The target is a DUF6794 domain-containing protein from Candidatus Accumulibacter.

Target sequence: MKQKQWPATIDEAVGVVIATLSEEDKATISAMAESELIGLHMGLGAWIRNNLGLWSGNRSLLESTGAPNADDASMVIVEAVWERLREMVPKVH

Starting antibody Fv, numbered sequentially along each chain: VH: EVQLVQSGAEVKKPGSSVKVSCKASGGTFSRAAYSWVRQAPGQGLEWMGVILPYYRYTDYAQKFQGRVTITADESTSTAYMELSSLRSEDTAVYYCARADLDDEDGEGGYWGQGTLVTVSS VL: NFMLTQPHSVSESPGKTVTISCTRSSGGILQAVVQWYQQRPGSAPTTVIYRDDVRASGVPDRFSGSIDSSSNSASLTISGLKTEDEADYYCQSHESIKSREVFGGGTKLTVL

The two are predicted to dock like this:
């Protein structure tokens, strides 16, 4: 069914998500304010819930987020992706 | 179990506004996304916007930005869509649709019965 | 910003299999989940498939959804076609990573 080798930690999940994102989407996410990240709930968040097993038995990832449900867990991962992408943006003087 | 009941058909003049209601029963009203989608006669489905009441978040299609306002009233379990500055091309059936949060095995969404809004002079 | 392209119409005989495609014009089909809706004349849409390949409650096994990342598309497959399957079918996804929904143009299925 959808059972497969899923990431077990937030860091692994972030890596999978970033590897999947287009350069345009990475730029969009990294430019967002933290307060705007909820706008990703029904897009990227839904993708994370459906494809990283948060509904389908990936207990390790769910537990690593500390969240009580898949919706909140996916948003923890979205925020971690956002933080990682902002670290990757070169500074310009 | 979740049901969405929309307000009745309306006939409007150009330049006026319409406010369509969508009353939800069943489930937890605020822990859901409510989308508004319209369908002009003989045409396809067109997304207008969404509200996530729990998160106090709204977003609108660029085409309707500035003319549409989507709100929710938890005390009455009702979502609203108001469209202003109506034109004849706004004649359509307006649907609300709901997706529950926190429910893997729930329906992928629920649709209201639709509200026909006719804009004619 | 992106489009979901469906064939305008498809037709097939009762008992046969039809597949309705839904091709994403930009961004990846895998970057957001896909839903499928059925709409009979004069009626509101109803969900047949959500989360790419999950059948909604009450939807027969002969309906299935799939994703093909190599063609950047989703598909709705209806086997054992029945006359009551005659309807318009819409795919839906989200604008790339955001919560903004996009619908395909719709496909009219005729069962001859």
């Amino acid at each position: 069914m959808k059972q497969k080798q899923w990431p077990a930690t937030i860091d692994e999940a972030v890596g999978v998500v970033i590897a999947t994102l287009s350069e345009e989407d990475k730029a969009t996410i990294s430019a967002m304010a933290e307060s705007e990240l909820i706008g990703l709930h029904m897009g990227l968040g839904a993708w994370i819930r459906n494809n990283l097993g948060l509904w389908s038995g990936n207990r390790s990832l769910l537990e690593s987020t500390g969240a009580p449900n898949a919706d909140d867990a996916s948003m923890v991962i979205v925020e971690a992706v956002w933080e990682r992408l902002r670290e990757m943006v070169p500074k310009v003087h | 179990e979740v049901q969405l009941v929309q307000s009745g058909a309306e006939v409007k003049k150009p330049g006026s506004s319409v406010k369509v209601s969508c009353k939800a029963s069943g489930g937890t009203f605020s822990r859901a996304a409510y989308s508004w989608v319209r369908q002009a006669p003989g045409q396809g489905l067109e997304w207008m916007g969404v509200i996530l009441p729990y998160y106090r978040y709204t977003d609108y299609a660029q085409k309707f930005q500035g003319r549409v306002t989507i709100t929710a009233d938890e005390s009455t379990s009702t979502a609203y869509m108001e469209l202003s500055s109506l034109r004849s091309e706004d004649t359509a059936v307006y649907y609300c649709a709901r997706a529950d949060l926190d429910d893997e095995d729930g329906e992928g969404g629920y649709w209201g019965q639709g509200t026909l809004v006719t804009v004619s002079s | 910003n992106f489009m979901l392209t469906q064939p305008h119409s498809v037709s097939e005989s009762p008992g046969k299999t039809v597949t309705i495609s839904c091709t994403r014009s930009s961004g990846g089909i895998l970057q957001a989940v896909v839903q499928w809706y059925q709409q009979r004349p004069g009626s509101a849409p109803t969900t047949v498939i959500y989360r790419d390949d999950v059948r909604a409650s009450g939807v027969p096994d002969r309906f299935s959804g799939s994703i093909d990342s190599s063609s950047n598309s989703a598909s709705l497959t209806i086997s054992g076609l029945k006359t009551e399957d005659e309807a318009d079918y819409y795919c839906q996804s989200h604008e790339s990573i955001k919560s903004r929904e996009v619908f395909g143009g719709g496909t009219k299925l005729t069962v001859l």

All structures and binding effects described here were computed, and none was measured.

The first mutant changed light Ile97 to Thr and light Ser99 to Asn, both in CDR-L3. It was predicted to bind more tightly than the start and became the best design so far. Thr97 stayed against target Thr28, Ile29 and Leu40 but let go of Asp25 and Leu44. Ser99 had hydrogen-bonded to the target backbone at Gly39 and Met42, and the longer Asn reached Ile38 and His41 as well. An amide suits exposed backbone and may explain the gain, though neither mutation was tested alone.

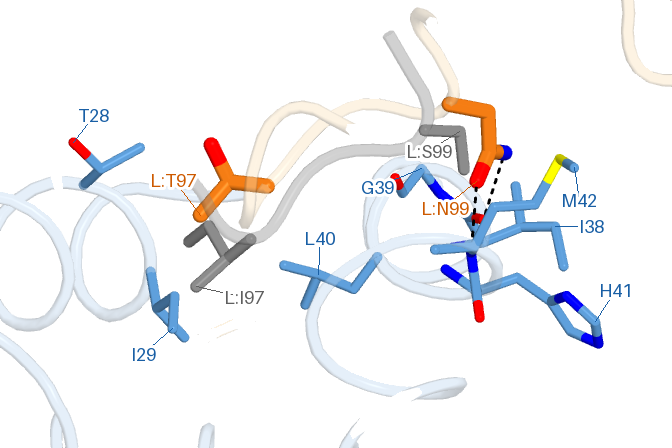
Light Ile97 to Thr and Ser99 to Asn beside target Thr28, Ile29 and Ile38 through Met42, with old side chains gray, new ones orange and target residues blue. The close-ups each come from a single predicted structure, whose polar contacts are dashed; the text counts only contacts that most of the models share.

Next came heavy Tyr55 to Asn in CDR-H2 and light His94 to Leu in CDR-L3, a pair strongly disfavored by the calculation. Tyr55 had rested against target Ile38 and His41 and hydrogen-bonded to Asp71, while His94 had held target Met42. The mutant could not be placed reliably on the target, so its contacts offered no explanation.

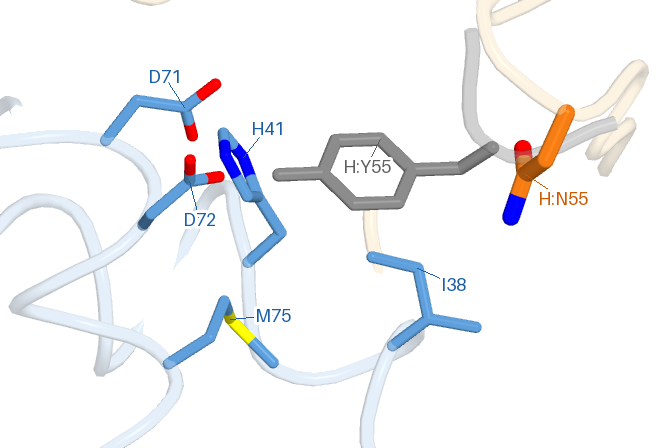
Heavy Tyr55 to Asn, overlaid on the earlier design's pose, near target Ile38, His41 and Asp71.

Changing light Ala32 to Gly in CDR-L1 and light Asn99 to Gln gave a much poorer predicted binder. Gly32 lost alanine's contact with target Gly43. Gln99 kept the amide but missed the target's His41 backbone, and neighboring light Lys98 lost its backbone bond to target Gly39. The extra carbon may have carried the amide out of position.

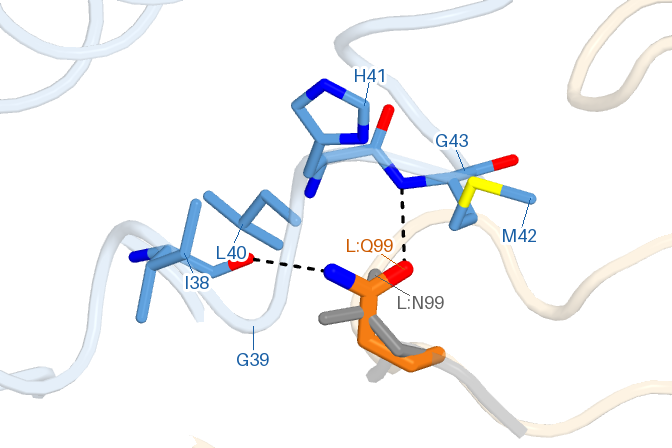
Light Asn99 to Gln along target Ile38 through Gly43.

A mutant with light Gln31 to Ser in CDR-L1 and light His94 to Tyr underperformed in silico. Both Gln31 and Ser31 only grazed the target around Asp25 and Trp47. Tyr94 lay against target Met42 and Gly43 but lacked histidine's hydrogen bond to the Met42 backbone. These contacts did not settle which mutation was responsible.

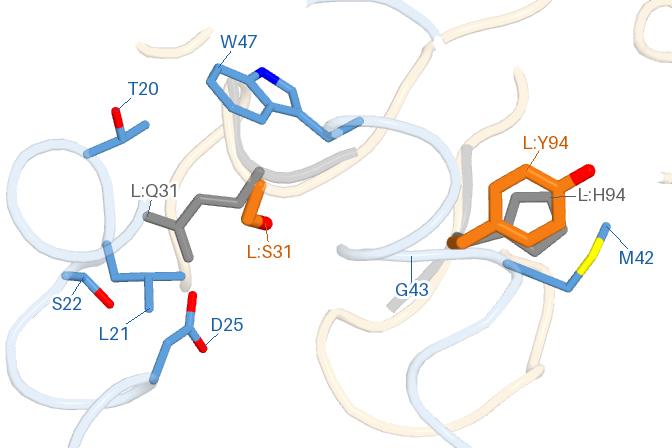
Light Gln31 to Ser and His94 to Tyr near target Asp25, Met42, Gly43 and Trp47.

With heavy Arg31 to Asn in CDR-H1 and light Arg51 to Asn in CDR-L2, the antibody was predicted to bind far more weakly. Heavy Arg31 had formed salt bridges with target Asp71 and Asp72, which a neutral Asn could not replace. Light Asn51 preserved arginine's packing and hydrogen bond with target Asn50, so the missing charge on the heavy chain seemed the likelier cause.

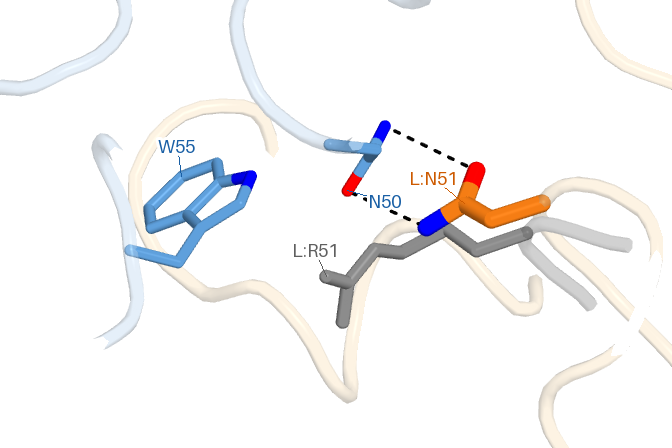
Light Arg51 to Asn beside target Asn50 and Trp55.

Heavy Leu101 to Phe in CDR-H3 and light Ser96 to Val in CDR-L3 were together favored by the calculation, and both were carried forward. Phe101 kept leucine's contact with target His41 and extended to Asp71. Val96 traded serine's hydrogen bond to target Asp25 for packing against that residue, while retaining the backbone bond to target Leu44. Fuller packing at either site could have helped.

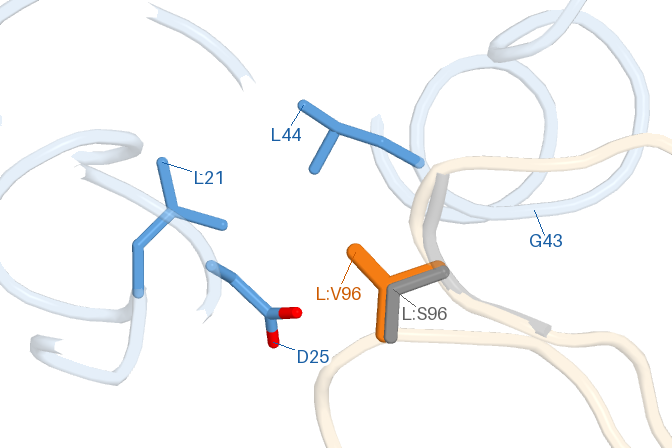
Light Ser96 to Val among target Leu21, Asp25, Gly43 and Leu44.

Light His94 to Pro with light Asn99 to Val made the design much less likely to bind, by the model. Pro94 still touched target Met42 but no longer bonded to its backbone. Val99 kept the main-chain link to target Gly39, yet its hydrocarbon side chain could not reproduce the amide's bonds to Ile38, His41 and Met42. Leaving this backbone without polar partners was probably costly.

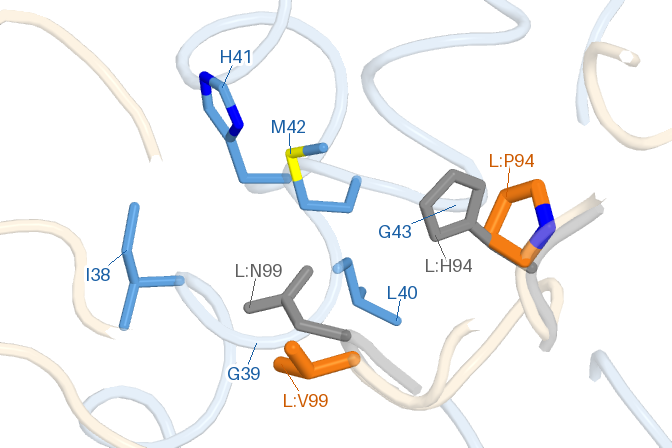
Light His94 to Pro and Asn99 to Val along target Ile38 through Gly43.

The next mutant combined heavy Arg31 to Tyr with light Lys98 to Gly in CDR-L3 and was a poorer predicted binder. Tyr31 made no lasting contact, so the salt bridges to target Asp71 and Asp72 disappeared. Heavy Tyr54 and Tyr55 picked up hydrogen bonds to target Asp72, apparently without making up the difference. Flexible Gly98 also switched its backbone partner from target Gly39 to Gly43.

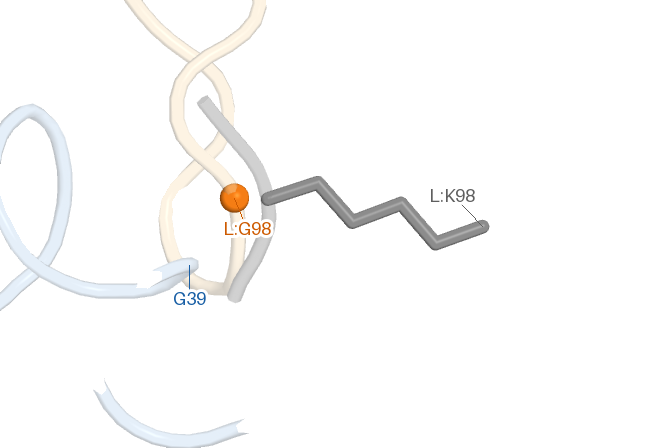
Light Lys98 to Gly next to target Gly39.

Heavy Phe101 to Asn, paired with light Ala56 to Pro in CDR-L2, outperformed the best design so far in silico and replaced it. Asn101 gave up the ring's packing against target His41 and only skimmed Asp71, but neighboring heavy Asp102 now settled against target Ala70 and hydrogen-bonded to its backbone. The smaller residue may have let CDR-H3 sit differently. Light position 56 had no persistent target contact before or after, so any contribution from proline was presumably indirect.

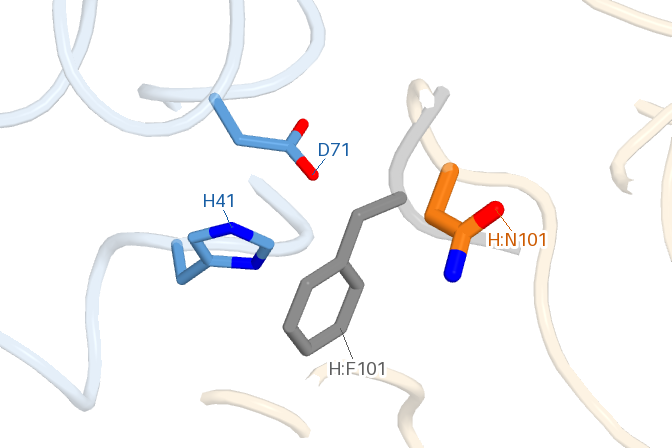
Heavy Phe101 to Asn near target His41 and Asp71.

Light Leu30 to Gly in CDR-L1 and light His94 to Tyr yielded a better predicted binder, which became the best design so far. Gly30 kept the backbone hydrogen bond to target Trp47, an interaction that needs no side chain. Tyr94 stayed against target Met42 without histidine's hydrogen bond. The contacts did not explain the gain, and since Tyr94 had also appeared in a disfavored mutant, it could not be credited alone.

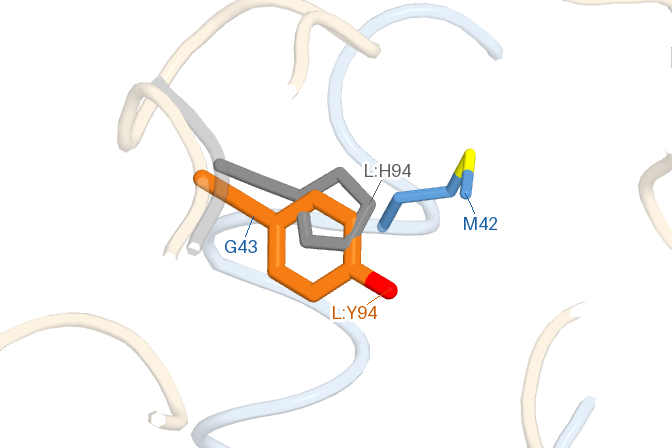
Light His94 to Tyr beside target Met42 and Gly43.

The calculation disfavored the following pair, heavy Tyr55 to Trp and light Tyr94 to Leu. Where Tyr55 had leaned only on target Ile38, Trp added His41, Met75 and a hydrogen bond to Asp71, and Leu94 still met target Met42. However, heavy Asp102 lost its hold on target Trp55 and Ala70. That loss, or the missing ring at light position 94, may have outweighed the added contacts.

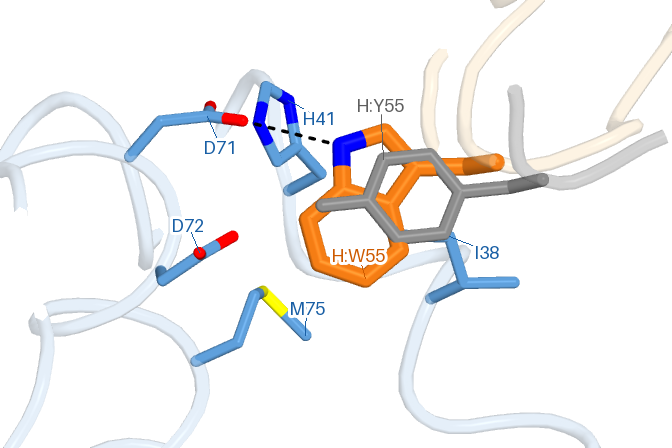
Heavy Tyr55 to Trp among target Ile38, His41, Asp71 and Met75.

A mutant carrying heavy Asn101 to Phe and light Val96 to Ala was predicted to bind much more weakly. Phe101 regained its packing with target His41 and Asp71, while heavy Asp102 came away from target Trp55 and Ala70. Ala96 kept the backbone bond to target Leu44 but seemed too short to rest against Asp25. Either loss could have contributed.

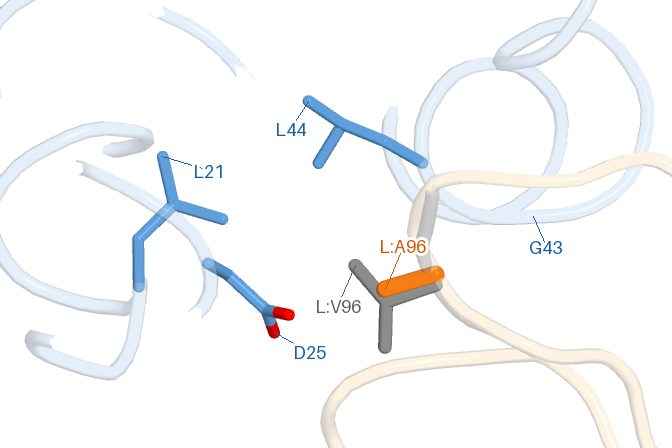
Light Val96 to Ala near target Leu21, Asp25 and Leu44.

Heavy Val50 to Ala in CDR-H2, together with heavy Asp100 to Asn in CDR-H3, underperformed in silico. Val50 had only brushed target Met42, as Asp100 had target Trp55, and neither replacement kept a consistent contact. Heavy Asp102 again lost its bonds to target Trp55 and Ala70, suggesting that residues at the fringe helped to position the loop.

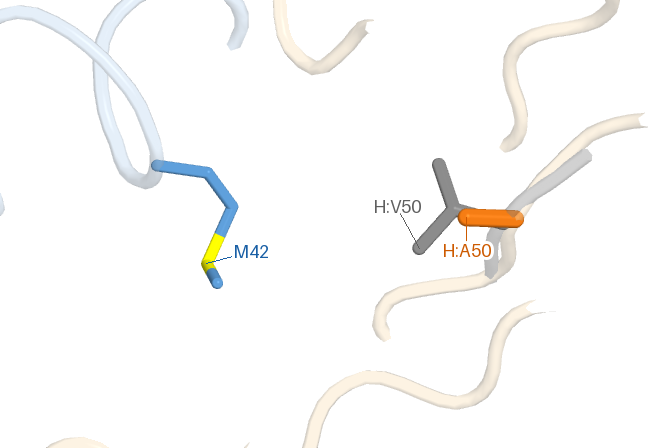
Heavy Val50 to Ala beside target Met42.

After light Tyr94 to Val and light Lys98 to Pro, the antibody was far less likely to bind, by the model. Val94 still contacted target Met42, and Pro98, like lysine, lay at the edge of target Gly39. Light Thr97 lost a contact it had regained with target Asp25. Such small shifts hardly accounted for the drop, although proline may have strained CDR-L3.

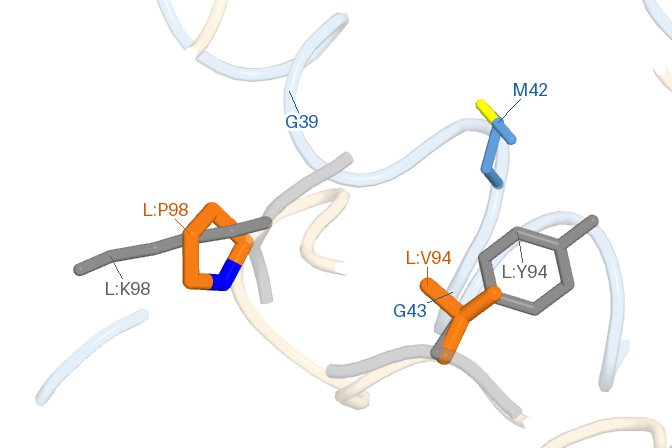
Light Tyr94 to Val and Lys98 to Pro near target Gly39, Met42 and Gly43.

Heavy Val50 to Trp and light Arg51 to Tyr produced a much poorer predicted binder. Trp50 pressed more fully against target Met42, and Tyr51 added packing with target Asn50 while keeping Trp55. Nearby, hydrogen bonds were lost between light Asp52 and target Asn50 and between heavy Asp102 and target Trp55. The bulky rings may have displaced these polar partners.

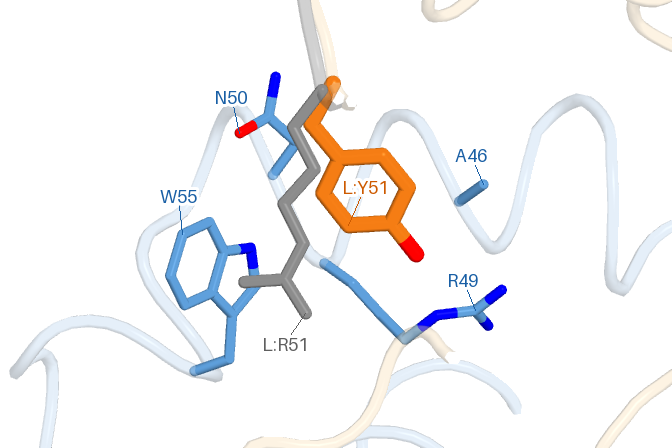
Light Arg51 to Tyr among target Ala46, Arg49, Asn50 and Trp55.

Combining heavy Arg31 to Tyr with light Ala32 to Phe was disfavored by the calculation. Tyr31 forfeited the salt bridge to target Asp72. Ala32 had sat just within reach of target Trp47, whereas Phe32 lay against Gly43, and light Val96 lost its backbone bond to target Leu44. Lost charge and crowding of CDR-L3 were both plausible causes.

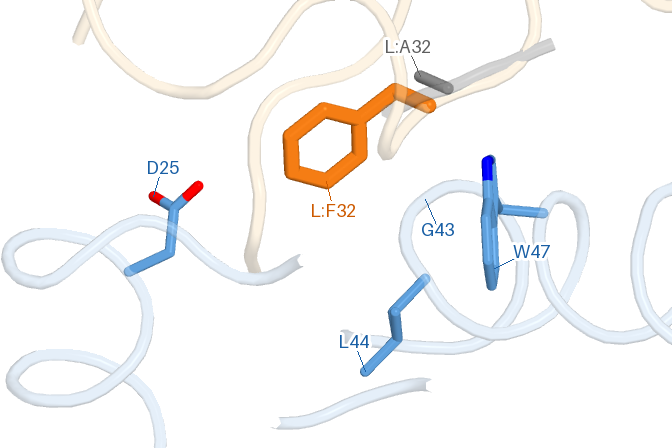
Light Ala32 to Phe near target Asp25, Gly43, Leu44 and Trp47.

Another mutant joined heavy Asn101 to Phe with light Asn99 to Pro, and it underperformed by a wide margin in silico. Proline has neither a backbone NH nor a polar side chain, and it kept none of asparagine's hydrogen bonds, merely resting on target Gly39. Phe101 once more met target His41 and Asp71 as heavy Asp102 withdrew from target Trp55 and Ala70.

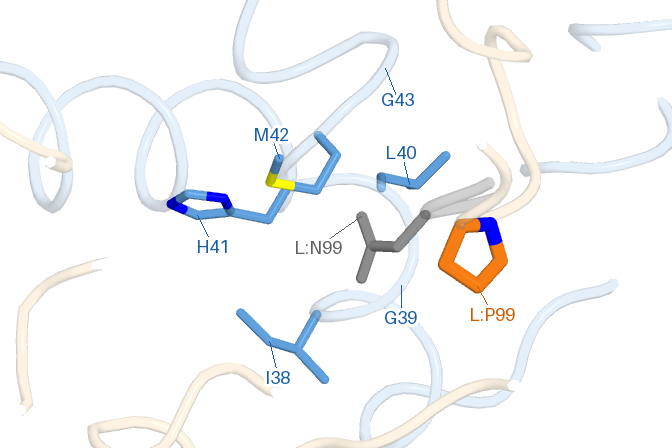
Light Asn99 to Pro along target Ile38 through Gly43.

With heavy Tyr55 to Phe and light Asn99 to Leu, the design was predicted to bind far more weakly. Phe55 kept target Ile38 and added His41, though heavy Asp102 lost target Trp55 and Ala70. Leu99, close to asparagine in size, retained the packing and the main-chain bond to target Gly39 but not the bonds to Ile38, His41 and Met42. Shape alone was apparently insufficient there.

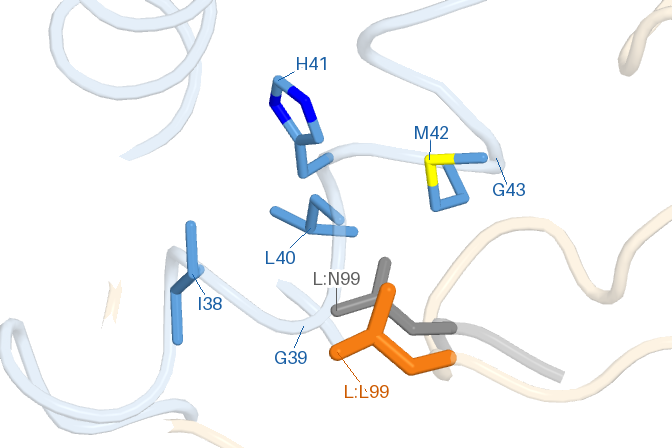
Light Asn99 to Leu beside target Ile38, Gly39, His41 and Met42.

The best design overall was the one completed by light Leu30 to Gly and His94 to Tyr. It also carried light Ala56 to Pro, Ser96 to Val, Ile97 to Thr and Ser99 to Asn, plus heavy Leu101 to Asn, and was predicted to bind far more tightly than the start, with a confidently modelled interface.

Final sequence: VH: EVQLVQSGAEVKKPGSSVKVSCKASGGTFSRAAYSWVRQAPGQGLEWMGVILPYYRYTDYAQKFQGRVTITADESTSTAYMELSSLRSEDTAVYYCARADNDDEDGEGGYWGQGTLVTVSS VL: NFMLTQPHSVSESPGKTVTISCTRSSGGIGQAVVQWYQQRPGSAPTTVIYRDDVRPSGVPDRFSGSIDSSSNSASLTISGLKTEDEADYYCQSYEVTKNREVFGGGTKLTVL

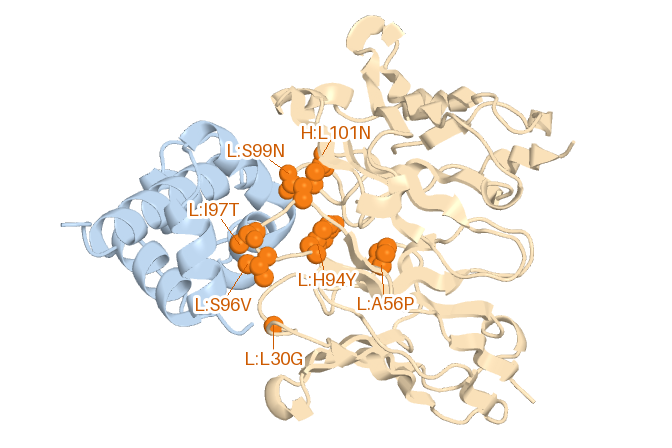
The whole final complex, with the target pale blue, the binder pale orange and side chains that differ from the start as orange spheres.

The predictions favored a binder whose CDR-L3 hydrogen-bonded to the target backbone from Ile38 to Met42. Light Asn99 suited that stretch, and every mutant replacing it with Gln, Val, Pro or Leu fared much worse, though each included a second mutation. Around it, the preferred set was a ring at light 94 against target Met42, Val at light 96 against target Asp25, and Thr at light 97 against target Thr28, Ile29 and Leu40.

Elsewhere, the calculation favored a positive charge at heavy 31 facing target Asp72, Tyr at heavy 55 and 57 against target Ile38, and light Arg51 and Asp52 at target Asn50. A small polar residue at heavy 101 went with heavy Asp102 reaching the target's Ala70 backbone. With the caution that all mutations came in pairs, the predictions argued against removing heavy Arg31, putting proline into CDR-L3, using aliphatic residues at light 94, or placing large rings at heavy 50 or light 32 and 51. Extra packing was repeatedly disfavored when it came at the expense of the hydrogen bonds made by light Asn99 or heavy Asp102.